# Editing a nanobody against a Caudoviricetes transglycosylase

The target is a transglycosylase from unclassified Caudoviricetes.

Target sequence: MKLITLLLATSLVAPLYASENNCNVFKQLNDDQKHNARLSYNRGSGSDLGLTLAAIAMTESSLGVQRVNTRSKDFGLYAININTMKSIAGVDNVILGYLLAFNMTYNDEVAAKYALNVLKHFKKVHKGDWEKMVMAYNAGNNYKRGEYYLQKVKRNVKMLQQCMKLGK

Starting nanobody, numbered sequentially along the chain: QVQLVESGGGLVQPGGSLRLSCAASGFTIDDNFMNWYRQVPGQGLEWVTSIFDDSFIFYADSVKGRFTVSRDNPKSTVSLQMNSLKPEDTGVYYCMATLYEDFDARHWGQGTQVTVSS

Backbone model:
């Protein structure tokens, strides 16, 4: 006599019913988040990177809600890695790296300039290829590891492009 | 070609002041970190200060409150005002730049001698 075991697999799929062409996500941002999106757009617009920079801020910190990731050692509105800060600043000391990172965490004007410099670096490395530039912002020289990150940034660019012009 | 040229070193008594200058050419200092290092006799290179923006400035603890870094972007110069100088500040002072175009490259000047002695 064989015992038949009935396995009930319940897959809870939480379907996302929010409309992709609806600005409800943007409208539910708090005043600081909306300010940070506009700051980022304005700072990047001179380099034609306004939406890119704002989308990176949304992807990395939820536009300033999560400004510190101690596990990955990313800091500020644009999640700049401490090792990247050390390389660009020419600083080898770990304690000085954390000093730079903490001071950048709430200095959004300087953080935007720094993030733009990282993007411009990878724009030069990848000869203007926007997708590779964005992947490299996350993954550095091994940019192909940034593919998932690229898809998040693309979604946020699309959302910000549709929704942010209400403030013009 | 990137070049950095330091000047303003010399002999000064303890408690005195000096102003160092770093003239940069071949790149724009506006959006790059500019640094001062010093070679103290019998020791390796010691970081002194970094400046990225007029408001994003850091100092080593040994010089904080006595040294002030500044920049003049139109003149492409970085300056280090050194006050209340001590014998332990004696060394060769180097200007260093890291450029965002190539994060791995450090560009050094030739250095200027600072001697603090009675």
């Amino acid at each position: 006599m064989k015992l038949i075991t009935l396995l009930l697999a319940t897959s809870l799929v939480a379907p996302l019913y929010a409309s992709e062409n609806n600005c409800n996500v943007f409208k539910q941002l708090n005043d600081d988040q909306k300010h940070n999106a506009r700051l980022s757009y304005n700072r990047g617009s001179g380099s034609d990177l306004g939406l890119t920079l704002a989308a990176i801020a949304m992807t990395e910190s939820s536009l300033g809600v999560q400004r510190v990731n101690t596990r990955s050692k990313d800091f500020g509105l644009y999640a700049i890695n401490i090792n990247t800060m050390k390389s660009i600043a020419g600083v080898d000391n770990v304690i000085l790296g954390y000093l730079l990172a903490f001071n950048m965490t709430y200095n959004d004007e300087v953080a935007a300039k720094y993030a733009l410099n990282v993007l411009k670096h990878f724009k030069k490395v990848h000869k203007g290829d926007w997708e590779k530039m964005v992947m490299a912002y996350n993954a550095g020289n091994n940019y192909k590891r940034g593919e998932y990150y690229l898809q998040k940034v693309k979604r946020n660019v699309k959302m910000l492009q549709q929704c942010m012009k209400l403030g013009k | 070609q990137v070049q950095l040229v330091e000047s303003g070193g010399g002999l000064v008594q303890p408690g005195g002041s000096l102003r160092l200058s770093c003239a940069a050419s071949g790149f724009t200092i506006d959006d790059n970190f500019m640094n001062w290092y010093r070679q103290v006799p019998g020791q390796g290179l010691e970081w002194v200060t970094s400046i990225f923006d007029d408001s994003f400035i850091f100092y080593a603890d040994s010089v904080k409150g006595r040294f002030t870094v500044s920049r003049d972007n139109p003149k492409s110069t970085v300056s280090l005002q050194m006050n209340s100088l001590k014998p332990e500040d004696t060394g060769v002072y180097y200007c260093m730049a890291t450029l965002y175009e190539d994060f791995d490259a450090r560009h050094w000047g030739q250095g200027t001698q600072v001697t603090v002695s009675s």

All structures and binding effects described here were inferred by computation, not observed in experiments.

## Trial 1: F103I

The edit F103I, in the binder's CDR3, was expected to reduce affinity sharply. The phenylalanine had packed against the target's I88, V118 and H121, whereas the variant could not be placed reliably. Isoleucine is also hydrophobic, but its shorter, branched shape may not span these residues as a flat ring does.

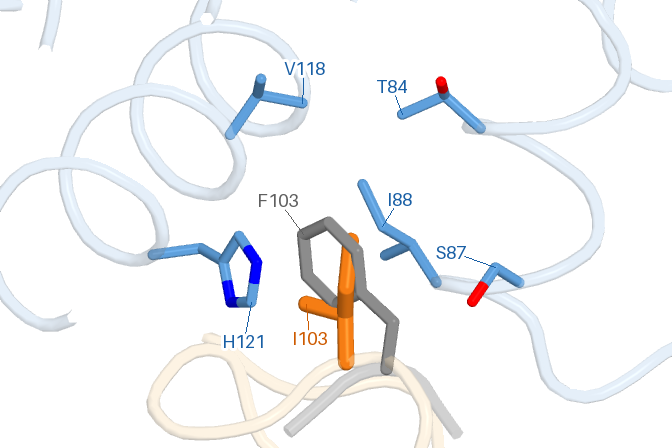
Binder edit F103I beside target T84, S87, I88, V118 and H121, with the old side chain gray, the new one orange and target residues blue. Here and below, any dashes link polar atoms that lie close in one sampled model; the discussion ignores those that don't recur across predictions.

## Trial 2: T98L

With T98L, also in CDR3, the modelled interaction became much weaker. The threonine had rested against target I88 and hydrogen-bonded to its backbone. Leucine has no hydroxyl and takes more room, either of which could matter so close to the target's main chain. No dependable pose emerged.

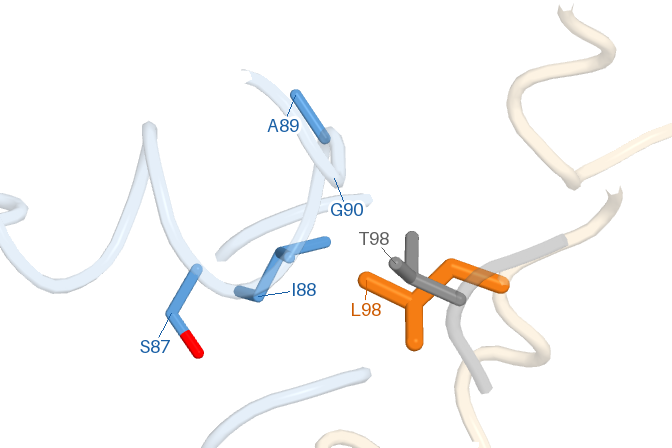
Binder edit T98L near target S87, I88, A89 and G90.

## Trial 3: T98Y

T98Y came out far behind in the prediction, again without a trustworthy pose. Tyrosine has a hydroxyl, but carries it at the end of a large ring, probably too far out to reproduce threonine's bond to target I88. Both replacements suggested that this position needs a compact side chain.

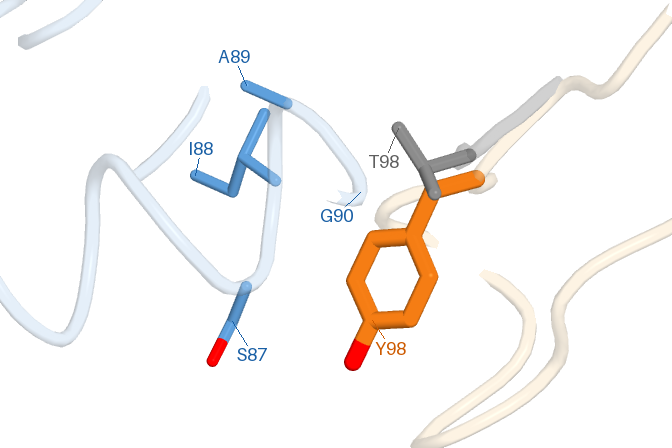
Binder edit T98Y, laid onto the earlier design's pose, near target S87, I88, A89 and G90.

## Trial 4: F33Y

The CDR1 edit F33Y was expected to give a weaker binder. The phenylalanine had packed against target I88, A89, L100 and Y114, a largely nonpolar patch. The added hydroxyl may have lacked room or a hydrogen-bond partner there, although the variant's placement was too uncertain to tell.

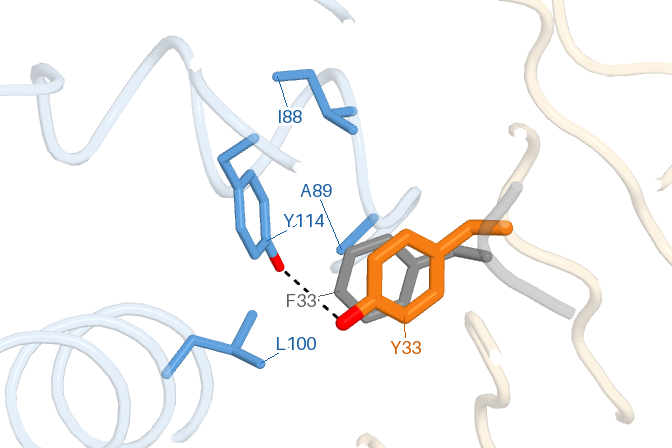
Binder edit F33Y among target I88, A89, L100 and Y114.

## Trial 5: F103D

F103D greatly weakened the modelled interaction. It replaced the ring that lay against target I88, V118 and H121 with a short, charged side chain, and no reliable complex was obtained. Burying a carboxylate beside nonpolar groups is costly, but the earlier isoleucine result pointed to the missing ring as a shared cause.

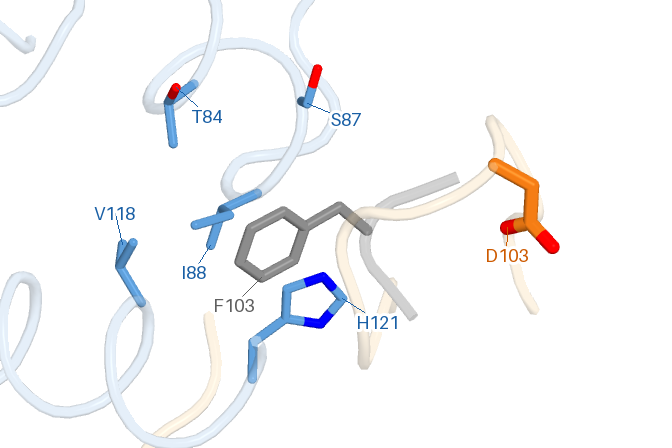
Binder edit F103D, laid onto the earlier design's pose, near target T84, S87, I88, V118 and H121.

## Trial 6: R106V

The R106V variant was expected to be a much weaker binder. This CDR3 arginine had reached a target loop, packing on G90, hydrogen-bonding to its backbone and forming a salt bridge with D92. Valine offers neither the length nor the charge for that role, a plausible reason why the variant had no well-defined pose.

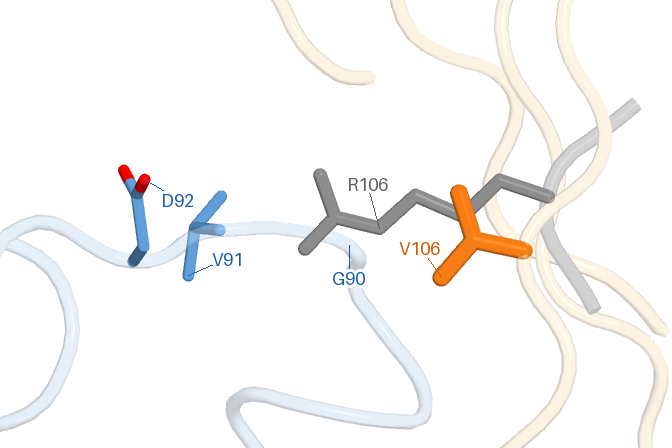
Binder edit R106V beside target G90, V91 and D92.

## Trial 7: E101Q

E101Q, a conservative edit in CDR3, was predicted to reduce affinity greatly. The glutamate's contact had been a backbone hydrogen bond to target H121, which glutamine could in principle keep, so the contacts did not explain the result. The negative charge may have favored the nearby target K124, but the variant's uncertain pose left this open.

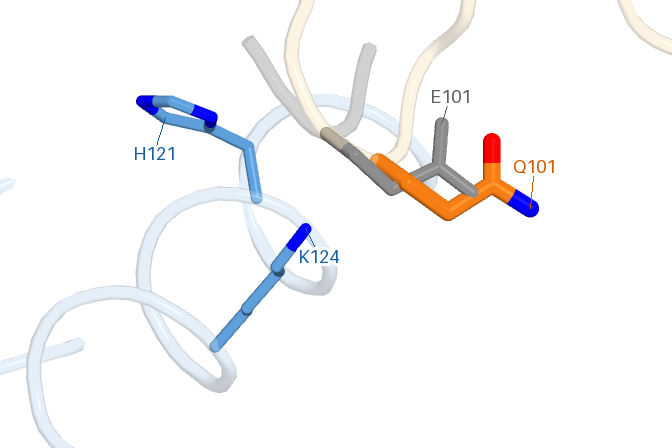
Binder edit E101Q near target H121 and K124.

## Trial 8: F58N

In CDR2, F58N fell far behind in the prediction. The phenylalanine had covered target L99, L100 and N103 on a helix face. Small, polar asparagine is a poor partner for leucines and probably left them less well covered. The variant could not be positioned with confidence.

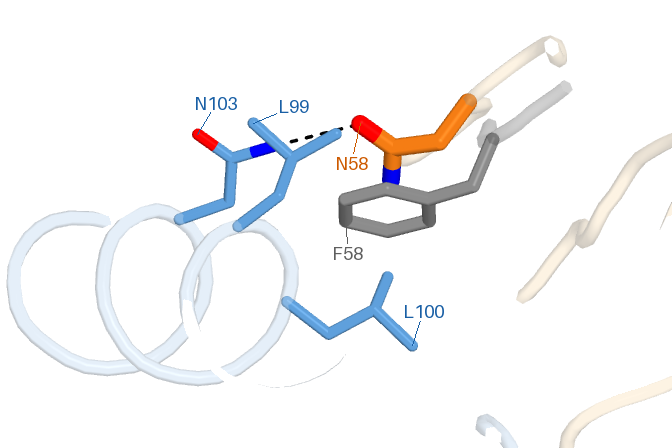
Binder edit F58N facing target L99, L100 and N103.

## Trial 9: Y100L

The CDR3 edit Y100L was expected to enhance affinity. The tyrosine had packed on target N117 and made a backbone hydrogen bond to target H121; leucine kept only the packing. Elsewhere, binder W47 gained contact with target V91 and binder F103 with target T84, while binder F52 lost target Y114 and binder F56 lost target M104.

The local contacts alone did not account for the gain, but the smaller side chain may have let the nanobody settle differently. This variant replaced the starting design as the current lead.

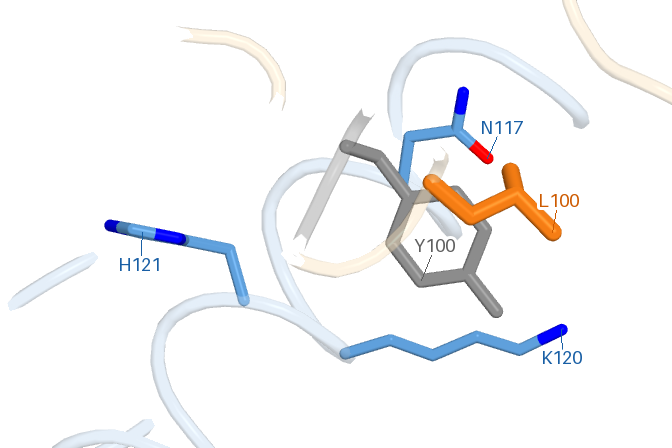
Binder edit Y100L near target N117, K120 and H121.

## Trial 10: F56Y

F56Y, in CDR2, left the predicted affinity about the same. The phenylalanine had packed on target L100, N103 and V110. Tyrosine kept N103 and V110, exchanged L100 for N107, and added a hydrogen bond to the backbone of N103. The new polar contact may simply have offset the lost hydrophobic one, and the edit was not kept.

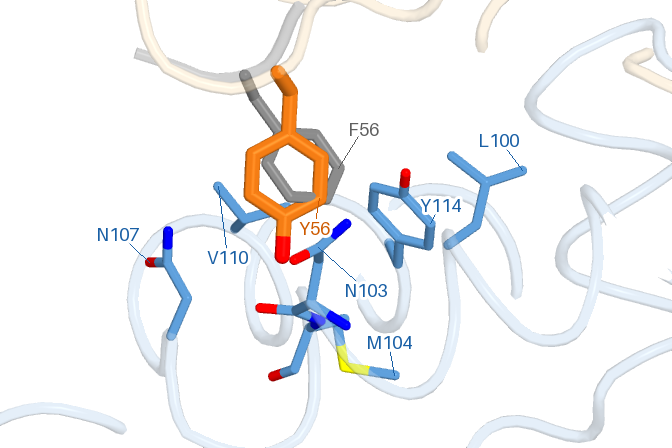
Binder edit F56Y near target L100, N103, M104, N107, V110 and Y114.

## Trial 11: F52D

With the CDR2 edit F52D, the modelled interaction got stronger. The phenylalanine had leaned on target V110 and K113, whereas aspartate formed a salt bridge with K113 and a hydrogen bond to target Y114. Binder F58 meanwhile lost contact with target N103.

A carboxylate is a natural partner for a lysine and a tyrosine hydroxyl, but this trial could not separate the value of the new bonds from that of removing a bulky ring. F52D joined Y100L in the current lead.

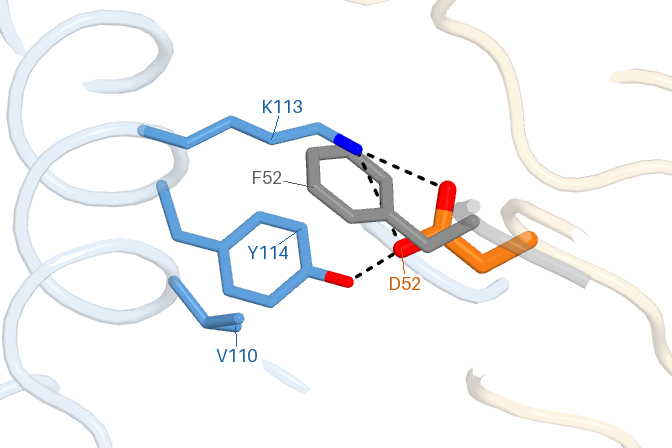
Binder edit F52D beside target V110, K113 and Y114.

## Trial 12: F33I

F33I was expected to be a far weaker binder than the current lead. The CDR1 ring had still been packed against target I88, A89, L100 and Y114, and without it no reliable pose was found. Isoleucine preserved the nonpolar character, so the loss probably reflected size and shape.

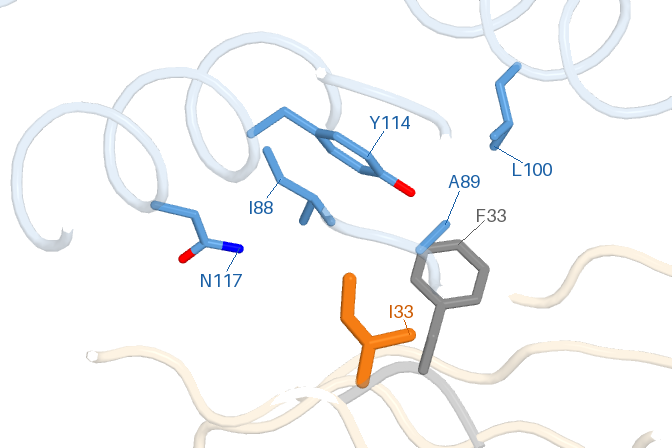
Binder edit F33I near target I88, A89, L100, Y114 and N117.

## Trial 13: F33N

The prediction also put F33N far behind. Asparagine gave up the ring's broad surface and brought a polar amide to the patch formed by target I88, A89, L100 and Y114. The complex was too uncertain to interpret in detail, but the result fitted a need for nonpolar bulk.

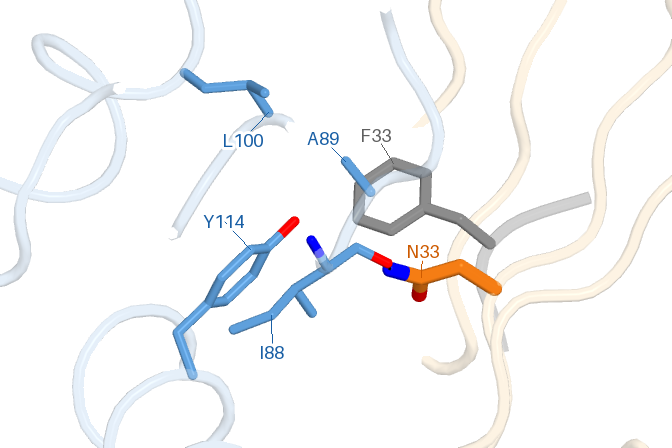
Binder edit F33N among target I88, A89, L100 and Y114.

## Trial 14: F58M

F58M came out ahead in the prediction. In the current lead, this CDR2 phenylalanine had packed on target L99 and L100; methionine kept both and also reached target L96. Nearby, binder F56 packed more steadily on target L100 and lost target V110.

Unlike the asparagine tried earlier, methionine is hydrophobic, and its flexible chain may have followed the leucine-rich surface better than a rigid ring. The edit was carried forward with Y100L and F52D.

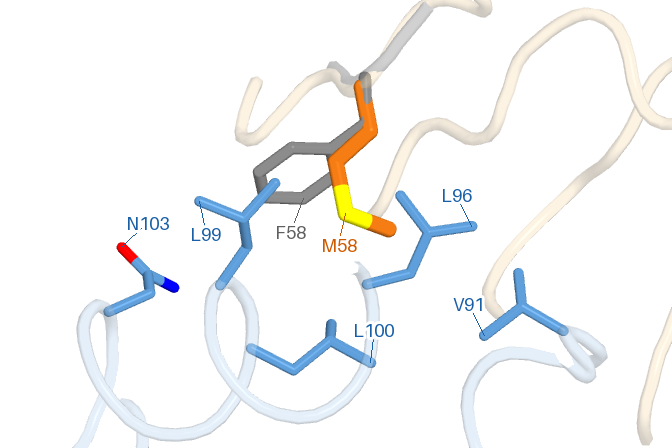
Binder edit F58M near target V91, L96, L99, L100 and N103.

## Trial 15: F33M

F33M made the modelled interaction much weaker. Where the CDR1 phenylalanine had engaged target I88, A89, L100 and Y114, methionine touched only A89. Binder D52 also lost its hydrogen bond to target Y114.

Together with the tyrosine, isoleucine and asparagine results, this suggested that the site fits an unsubstituted phenyl ring closely. The exchange that helped against the leucines at binder position 58 did not transfer here.

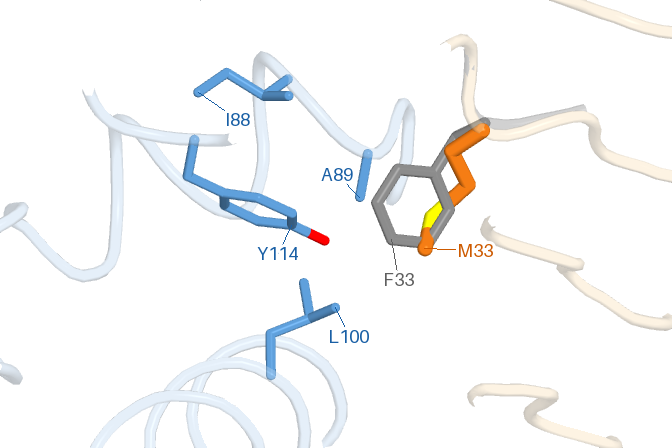
Binder edit F33M among target I88, A89, L100 and Y114.

## Trial 16: D52A

D52A was expected to leave affinity essentially unchanged. The CDR2 aspartate's salt bridge to target K113 and hydrogen bond to target Y114 disappeared, and alanine made no lasting contact with the target.

The earlier gain from F52D may therefore have come mainly from removing phenylalanine. Polar bonds often barely repay the cost of stripping away water, and binder D53 offered K113 another acidic partner. The current lead kept D52.

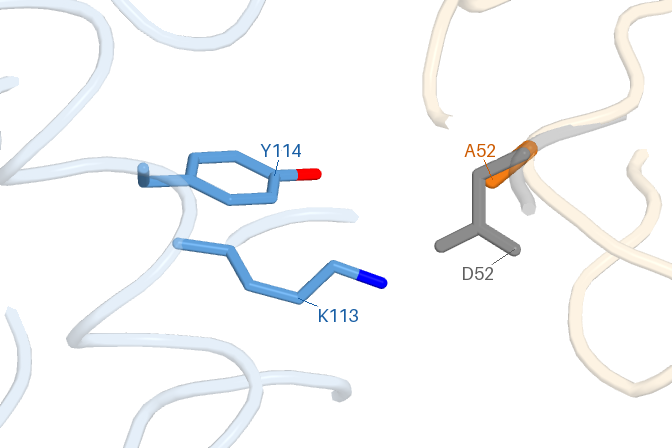
Binder edit D52A beside target K113 and Y114.

## Trial 17: D104N

The CDR3 edit D104N made no appreciable difference to the modelled interaction. Aspartate and asparagine both only grazed target S87 and H121, so the charge at this peripheral position probably mattered little. The edit was not adopted.

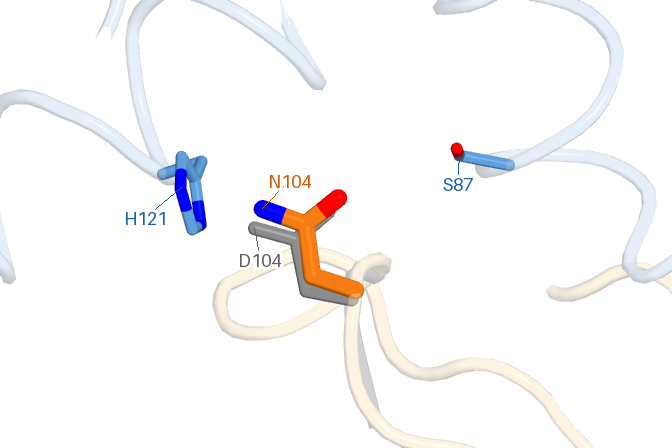
Binder edit D104N near target S87 and H121.

## The final design

The best design combined F52D, F58M and Y100L. It had a confidently modelled interface and was expected to be a much stronger binder than the starting nanobody.

Final sequence: QVQLVESGGGLVQPGGSLRLSCAASGFTIDDNFMNWYRQVPGQGLEWVTSIDDDSFIMYADSVKGRFTVSRDNPKSTVSLQMNSLKPEDTGVYYCMATLLEDFDARHWGQGTQVTVSS

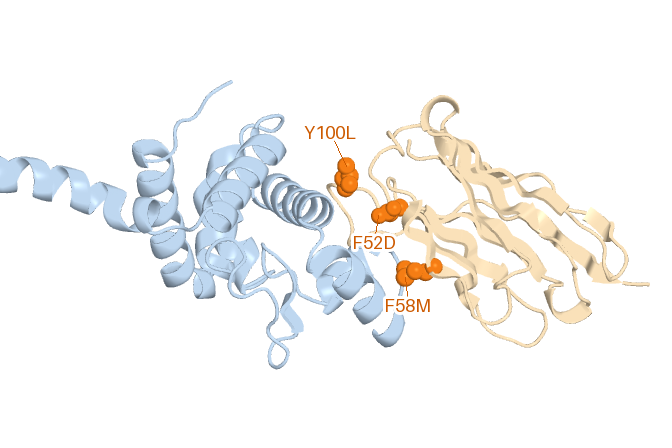
The whole final complex, with the target pale blue, the binder pale orange and the side chains that differ from the start as orange spheres.

## What this target wants from a binder

The predictions favor phenylalanine at binder positions 33 and 103. F33 covers target I88, A89, L100 and Y114, while F103 covers target T84, S87, I88, V118 and H121. Every replacement tried at either position lowered predicted affinity, including the hydrophobic ones.

The target's stretch from I88 to D92 calls for well-placed polar groups. Binder T98 bonds to the backbone of I88, and binder R106 pairs with D92. Binder N35 and Y37 bond to the backbones of A89 and G90, though neither was varied. The predictions argue against enlarging T98, trading R106 for a short nonpolar residue, or neutralizing binder E101.

Target L96, L99 and L100 favor hydrophobic cover from binder position 58, where methionine was predicted to do best and polar asparagine worst. Leucine is favored over tyrosine at binder position 100, and a small side chain, aspartate or alanine, over phenylalanine at 52. Binder position 56 tolerates phenylalanine or tyrosine, and 104 aspartate or asparagine. Overall, the predictions favor preserving the anchoring rings and refining the fit around them, without assuming that an added hydrogen bond brings a gain.